The target was a universal stress protein from Pseudomonadota: MSAYRRILVAVDGSPAAAKGLREAIRLAGEEGAQLFILHVVDEFYAFANLDGMAPGVDLVPVFREGGRRVLDKAKTIATKAKLKVTTVMRETVGGPAADIIVREAKKQRADCIVLGTHGRRGVRRLVLGSDAEQVVRTATVPVLLVRA

The starting design was a 63-residue minibinder: MKLLTKKELKEIAKDLKSMGFKFSKKDVKWLAKDAIEIKKGKNTFLVFPNKGGFYLIHNITKQ

Here is the predicted structure of the unmutated complex.
Amino acid sequence: MSAYRRILVAVDGSPAAAKGLREAIRLAGEEGAQLFILHVVDEFYAFANLDGMAPGVDLVPVFREGGRRVLDKAKTIATKAKLKVTTVMRETVGGPAADIIVREAKKQRADCIVLGTHGRRGVRRLVLGSDAEQVVRTATVPVLLVRA
Amino acid sequence: MKLLTKKELKEIAKDLKSMGFKFSKKDVKWLAKDAIEIKKGKNTFLVFPNKGGFYLIHNITKQ
């Protein structure tokens, strides 16, 4: 098995994503790899929540700020492990997070993708179907699935 | 070379189903020590189970 040099991990602030991040950090340390930490902000989820909100409320900045905090926490953990770390935030309007994950892996020339398998649920975004199978099916690199 | 038992395969399938990756026993085309070849439609996957619920999965159809 080839050494991994460029590892991408997707994070969303959930406990499953936190376990995925820790495993990605461990793997990157073992392989001498650099780590790319991706968070996907789903702006459609922000719009879908407006039905019960007062006129003029824009939830996109709230979701972006939440995503920034998720990435900041993740970067802090990886930097303490002395890894070369890049954080990336991507936004979508209703598109599957899986497609963005695979596209970003290609952009960053990642040779492995790490996912914790239970994404964030609740008021800040919709969880649509099984993202894990979609990433595994469409990725051109190995995918490490980490169960919460 | 050690092959996975039927019980081990069932447990792995249950885990992967809970993680969003589903397959049936008839999708399994090959078993070896710590590796499973799965054909689902036009896709061929290699699955490497690790202890603790870690699974490395590679779609080899697109090599």
């Amino acid at each position: 098995m080839s050494a991994y040099r460029r590892i991408l991990v997707a994070v969303d602030g959930s406990p499953a994503a936190a376990k995925g991040l820790r495993e990605a950090i461990r793997l990157a340390g073992e392989e001498g790899a650099q780590l790319f930490i991706l968070h996907v902000v789903d702006e459609f989820y922000a719009f879908a929540n407006l039905d019960g909100m007062a006129p003029g409320v824009d939830l996109v900045p709230v979701f972006r700020e939440g995503g920034r905090r998720v990435l900041d926490k993740a970067k802090t953990i990886a930097t303490k492990a002395k890894l070369k770390v890049t954080t990336v935030m991507r936004e979508t309007v209703g598109g599957p997070a899986a497609d963005i994950i695979v596209r970003e892996a290609k952009k960053q020339r990642a040779d492995c993708i790490v996912l914790g398998t239970h994404g964030r649920r609740g008021v800040r975004r919709l969880v649509l179907g099984s993202d894990a199978e979609q990433v595994v099916r469409t990725a051109t690199v190995p995918v490490l699935l980490v169960r919460a | 070379m050690k092959l996975l038992t039927k019980k081990e395969l069932k447990e792995i399938a249950k885990d992967l189903k809970s993680m969003g990756f589903k397959f049936s026993k008839k999708d399994v085309k090959w078993l070896a020590k710590d590796a499973i070849e799965i054909k689902k439609g036009k896709n061929t996957f290699l699955v490497f189970p690790n202890k603790g619920g870690f699974y490395l999965i590679h779609n080899i159809t697109k090599q």

The site combined the target's strand from Val143 to Arg147, the loop leading into it, and a helix bearing Glu133, Val136 and Arg137. The binder's fourth strand paired with that target strand through backbone hydrogen bonds, while side chains from its first helix and third strand lay against the adjoining surface. All structures and outcomes described here were computed, not measured.

The first variant, M19K, was predicted to bind much more weakly than the starting design. Met19, on the binder's first helix, had rested against the target's Thr117, Leu145, Val146 and Arg147, and with lysine there the binder could not be placed reliably. A positive charge probably sat badly on this largely nonpolar patch beside an arginine.

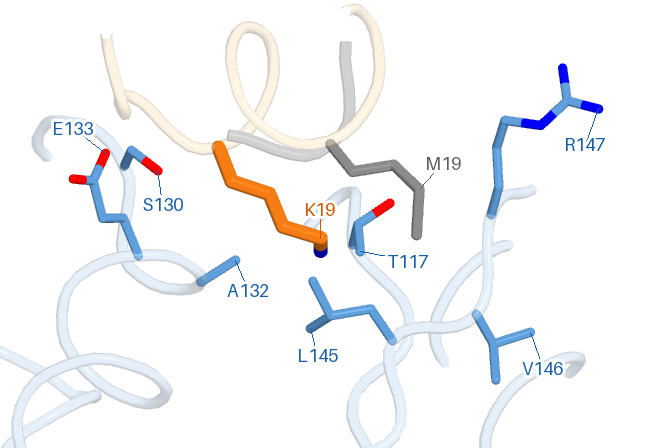
M19K overlaid on the parent's pose near the target's Thr117, Leu145, Val146 and Arg147, with the old side chain gray, the new one orange and target residues blue. In every panel, a dashed line is a polar contact in that particular model; the text counts only contacts that most of the models share.

S18E left predicted binding about the same and was not kept. The binder's Ser18 had only grazed the target's His118 and Arg147, whereas the longer glutamate reached Gly119 and Arg120. Contacts at this rim of the site may be too exposed to add much.

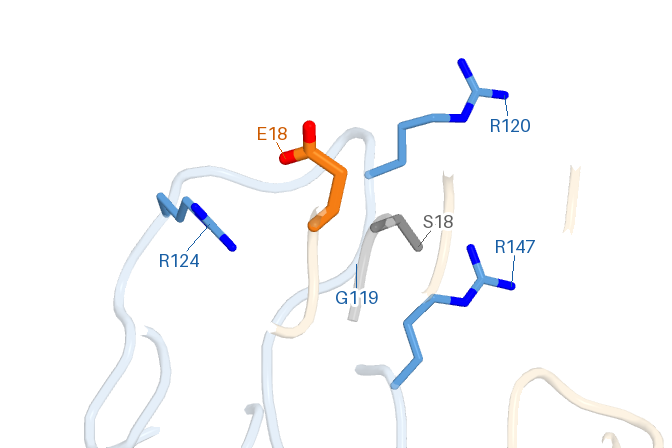
S18E beside the target's Gly119, Arg120 and Arg147.

With F45L, predicted binding was far weaker. Phe45, on the binder's third strand, had covered Val136 and Arg137 of the target helix, and the leucine variant had no dependable bound arrangement. Since leucine is also hydrophobic, the ring's size and flat face were probably what mattered.

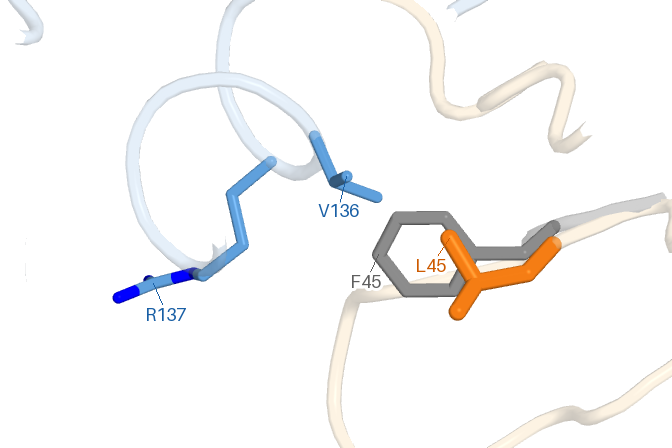
F45L with the target's Val136 and Arg137.

I57E also weakened predicted binding greatly. The binder's Ile57 had made a backbone hydrogen bond with the target's Val143 and set its side chain against Val136 and Leu145. No convincing complex emerged with glutamate, presumably because burying a carboxylate among those aliphatic groups is costly.

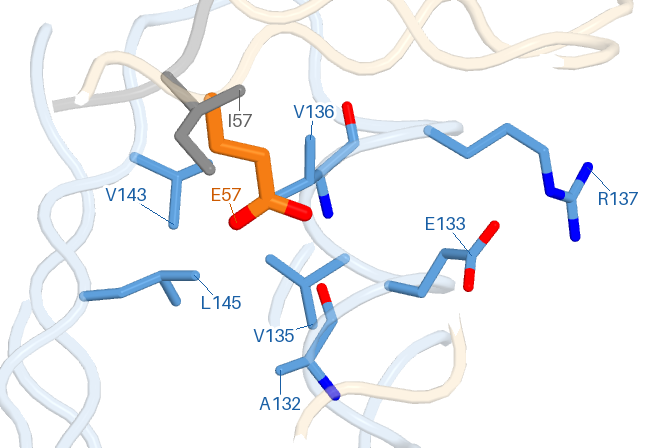
I57E superimposed on the parent's pose, among the target's Val136, Val143 and Leu145.

The Y55K variant was predicted to bind far more weakly, and its position on the target became uncertain. The binder's Tyr55 had paired with the target's Leu145 through a backbone hydrogen bond. Lysine could make that bond too, so it does not explain the loss; perhaps the aromatic side chain helped to support the strand.

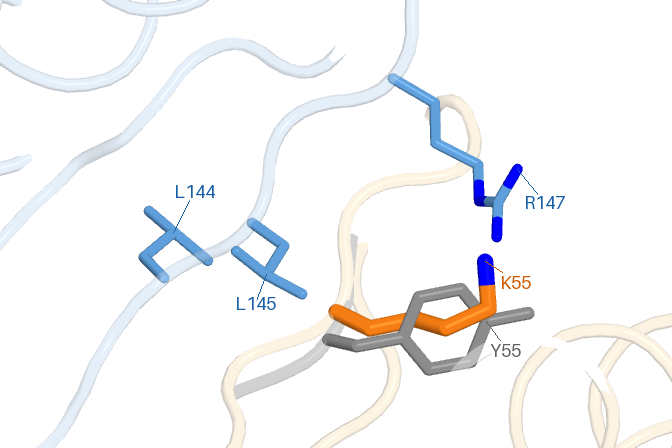
Y55K alongside the target's Leu144, Leu145 and Arg147.

Predicted binding was much weaker after N43F. Asn43, on the binder's third strand, had lain against the target's Arg137, and the variant gave no trustworthy placement. A bulky nonpolar ring may have fitted poorly where a small amide had met the arginine.

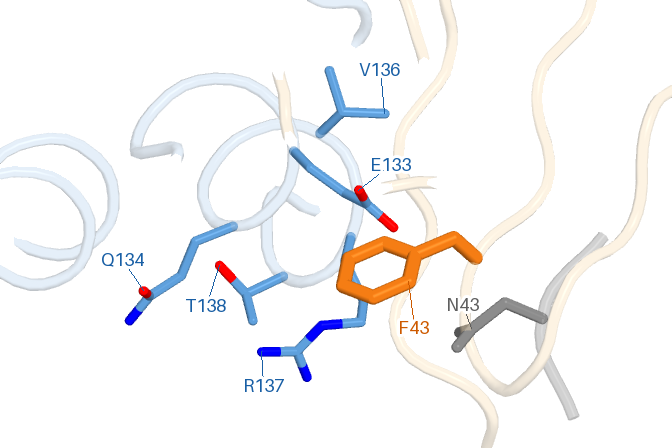
N43F laid onto the parent's pose, near the target's Glu133, Val136 and Arg137.

F54N made predicted binding much stronger, and this variant became the parent sequence. Phe54, on the binder's fourth strand, had contacted the target's Glu23 and Val146. Asparagine kept the Val146 contact and formed a hydrogen bond to the backbone of the target's Arg147. Meanwhile the binder's Gly53 lost its own backbone bond to Arg147, and its Lys40 lost a salt bridge with the target's Glu133. An amide that could bond to the strand's end apparently suited this spot better than a ring beside a carboxylate.

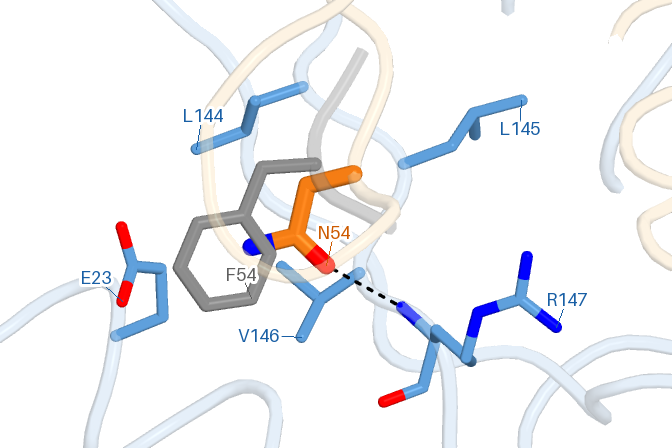
F54N with the target's Glu23, Val146 and Arg147.

On the new parent sequence, S18E made no appreciable difference to predicted binding and was set aside. The binder's serine had brushed the target's His118, while glutamate leaned on Arg120, with no evident benefit from the opposite charges.

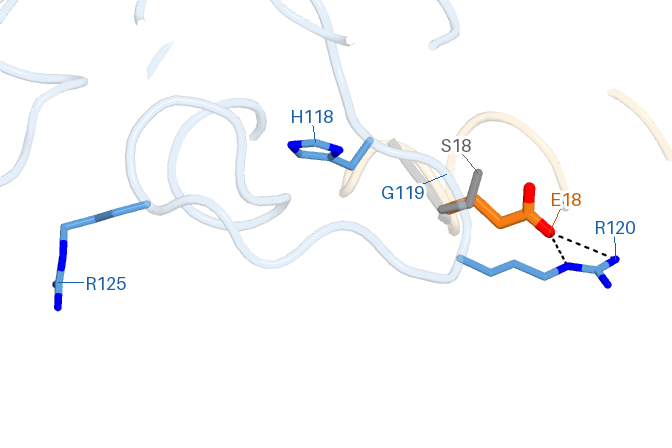
S18E near the target's His118, Gly119 and Arg120.

The N59D variant was predicted to bind more weakly. The binder's Asn59 had hydrogen-bonded to the backbone of the target's Arg137, but aspartate only skimmed Val136, Arg137 and Ala139. Aspartate has nearly the same shape but lacks the amide's hydrogen-bond donor, which probably accounts for the loss. New contacts from the binder's Phe21 and Lys40 to the target's Glu133 did not compensate.

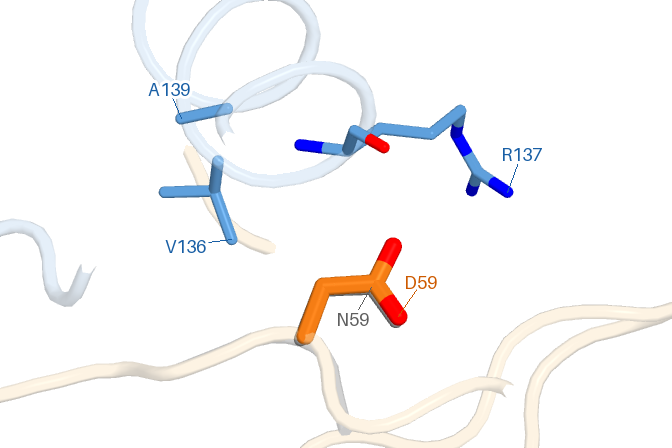
N59D beside the target's Val136, Arg137 and Ala139.

M19K, now in the Asn54 background, again gave far weaker predicted binding. This time the complex could be modelled: lysine retained the target's Thr117 but gave up methionine's contacts with Leu145 and Arg147, and the binder's Asp15 lost its salt bridge to Arg147. This supported the idea that the patch needs an uncharged, hydrophobic partner.

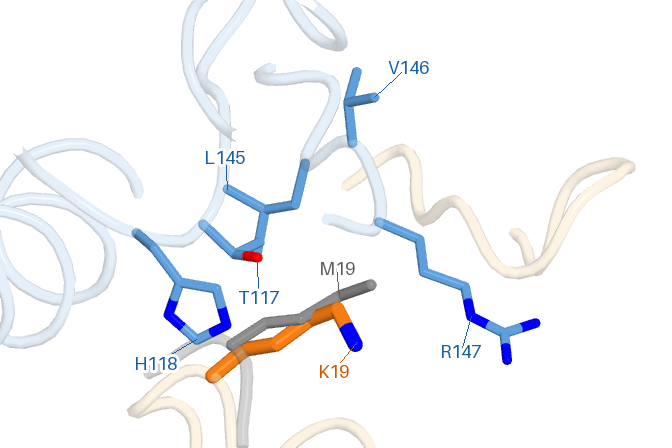
M19K with the target's Thr117, Leu145 and Arg147.

N54Y weakened predicted binding sharply. The binder's Asn54 had touched the target's Val146 and bonded to the Arg147 backbone, whereas tyrosine left the binding mode unresolved. Both aromatic residues tried here had fared much worse than asparagine, suggesting that a hydroxyl on a large ring could not stand in for a compact amide.

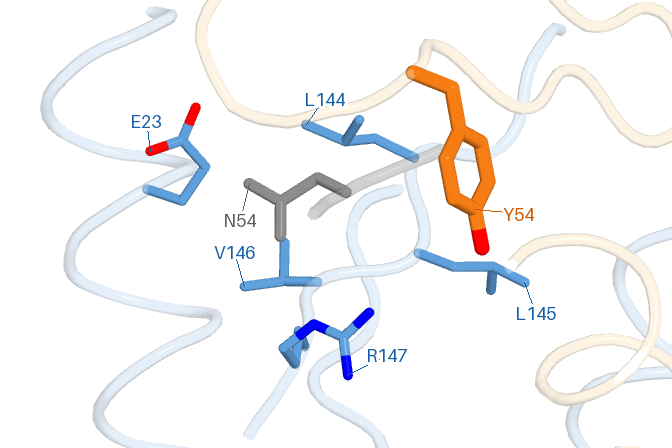
N54Y overlaid on the parent's pose, by the target's Glu23, Val146 and Arg147.

Predicted binding was essentially unchanged by K14E, which was not carried forward. Neither residue at this position on the binder's first helix made a lasting contact with the target. Elsewhere, the target's Arg147 switched its salt bridge from the binder's Asp15 to Glu11 and lost touch with Met19, while the binder's Phe21 and Asn50 met the target's Glu133 and Leu144, respectively.

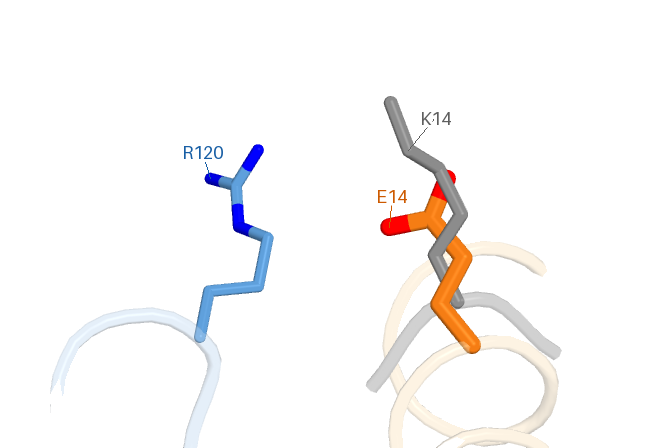
K14E shown with the target's Arg120.

The L56F variant was predicted to bind more tightly and became the parent sequence. Leu56, on the binder's fourth strand, had sat on the target's Pro142 and Leu144. Phenylalanine held on to Leu144 and exchanged Pro142 for Tyr4 and Leu27, plausibly covering more of this hydrophobic surface. The shifts elsewhere matched those seen with K14E, where they had brought no gain, so the ring was the likelier cause.

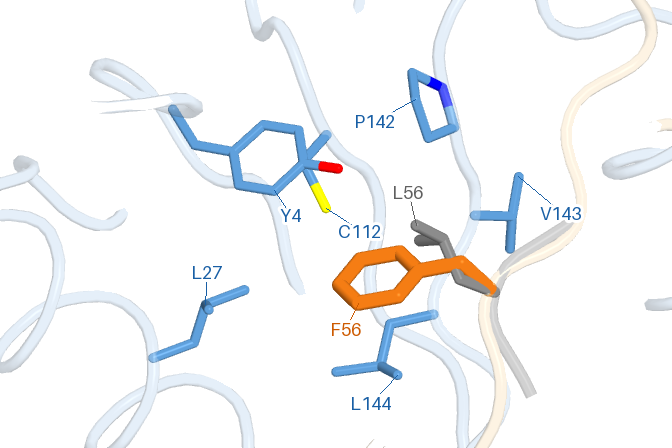
L56F among the target's Tyr4, Leu27, Pro142 and Leu144.

Added to this parent sequence, S18E once more left predicted binding about level, so serine stayed. The binder's Ser18 had no persistent target contact here, and glutamate came only lightly against the target's Gly119 and Arg120.

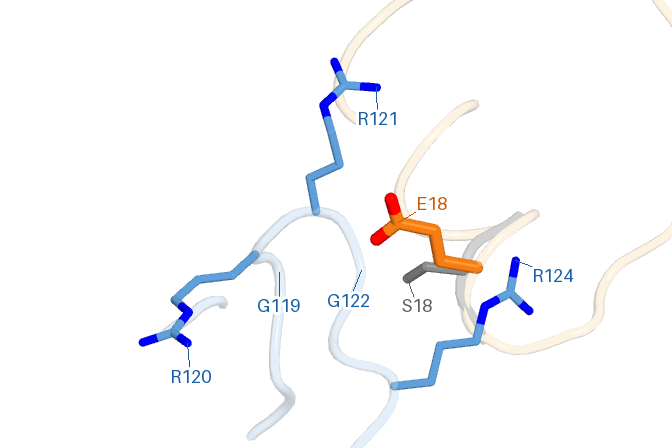
S18E next to the target's Gly119, Arg120 and Arg121.

With F56W, the binder was predicted to bind about as tightly as before, and Phe56 was retained. Tryptophan kept the contacts with the target's Tyr4, Leu27 and Leu144 and added Cys112, Pro142 and Val143. There was room for the larger ring, but phenylalanine seemed already to supply most of the benefit.

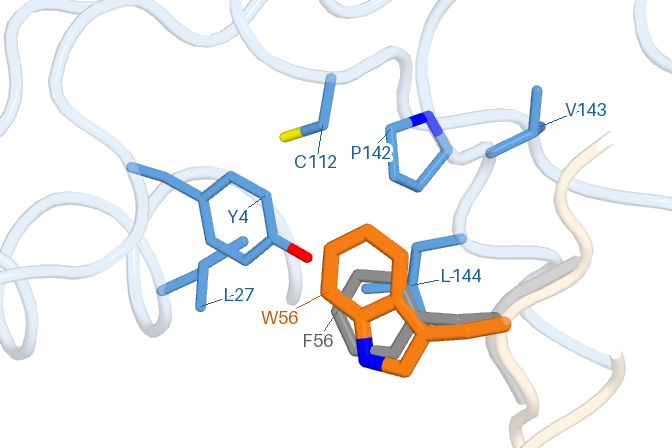
F56W with the target's Tyr4, Leu27, Cys112, Pro142, Val143 and Leu144.

K40S gave stronger predicted binding and was kept. Lys40, on the binder's second strand, had no stable target contact in the parent sequence, and serine only just reached the target's Arg137. The contacts do not explain the gain, although removing a positive charge near that arginine may have helped.

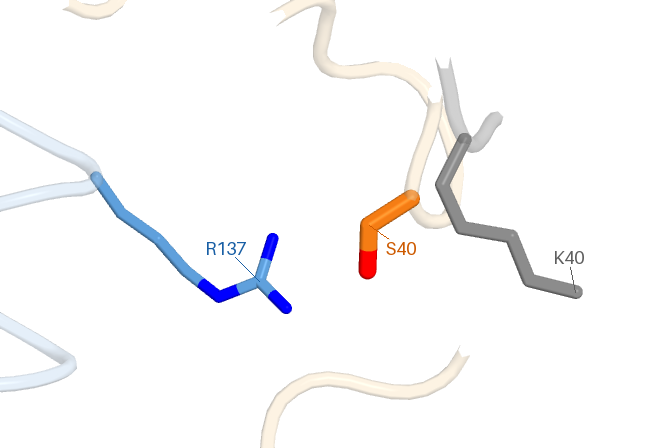
K40S beside the target's Arg137.

The best design carried K40S, F54N and L56F, had a confidently modelled interface, and was predicted to bind much more tightly than the starting design: MKLLTKKELKEIAKDLKSMGFKFSKKDVKWLAKDAIEIKSGKNTFLVFPNKGGNYFIHNITKQ

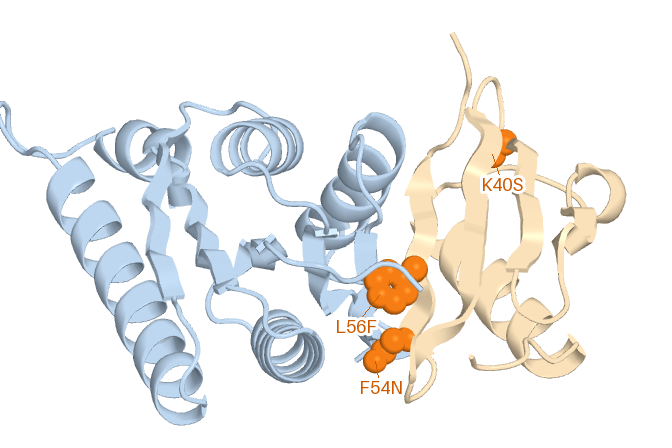
The whole final complex, with the target pale blue, the binder pale orange and the side chains changed by K40S, F54N and L56F as orange spheres.

Against this target, the predictions favored a binder strand that pairs with the target's Val143 and Leu145 and carries hydrophobic side chains on both faces. On one face, binder position 56 did best with phenylalanine or tryptophan reaching the target's Tyr4, Leu27 and Leu144. On the other, the binder's Ile57 covered the target's Val136 and Leu145, and its Tyr55 lay against Leu145 and Arg147 in the final model. Flanking the strand, the binder's Met19 supplied a nonpolar chain for the target's Thr117 and Leu145, and its Phe45 an aromatic ring for Val136 and Arg137. At the strand's ends, asparagines at binder positions 54 and 59 were favored, each bonding to target backbone.

The predictions argued against lysine at binder positions 19 and 55, acidic residues at 57 and 59, aromatic rings at 43 and 54, and shrinking Phe45 to leucine. Toward the binder's periphery, they preferred serine to lysine at position 40 and were indifferent to glutamate at 14 or 18.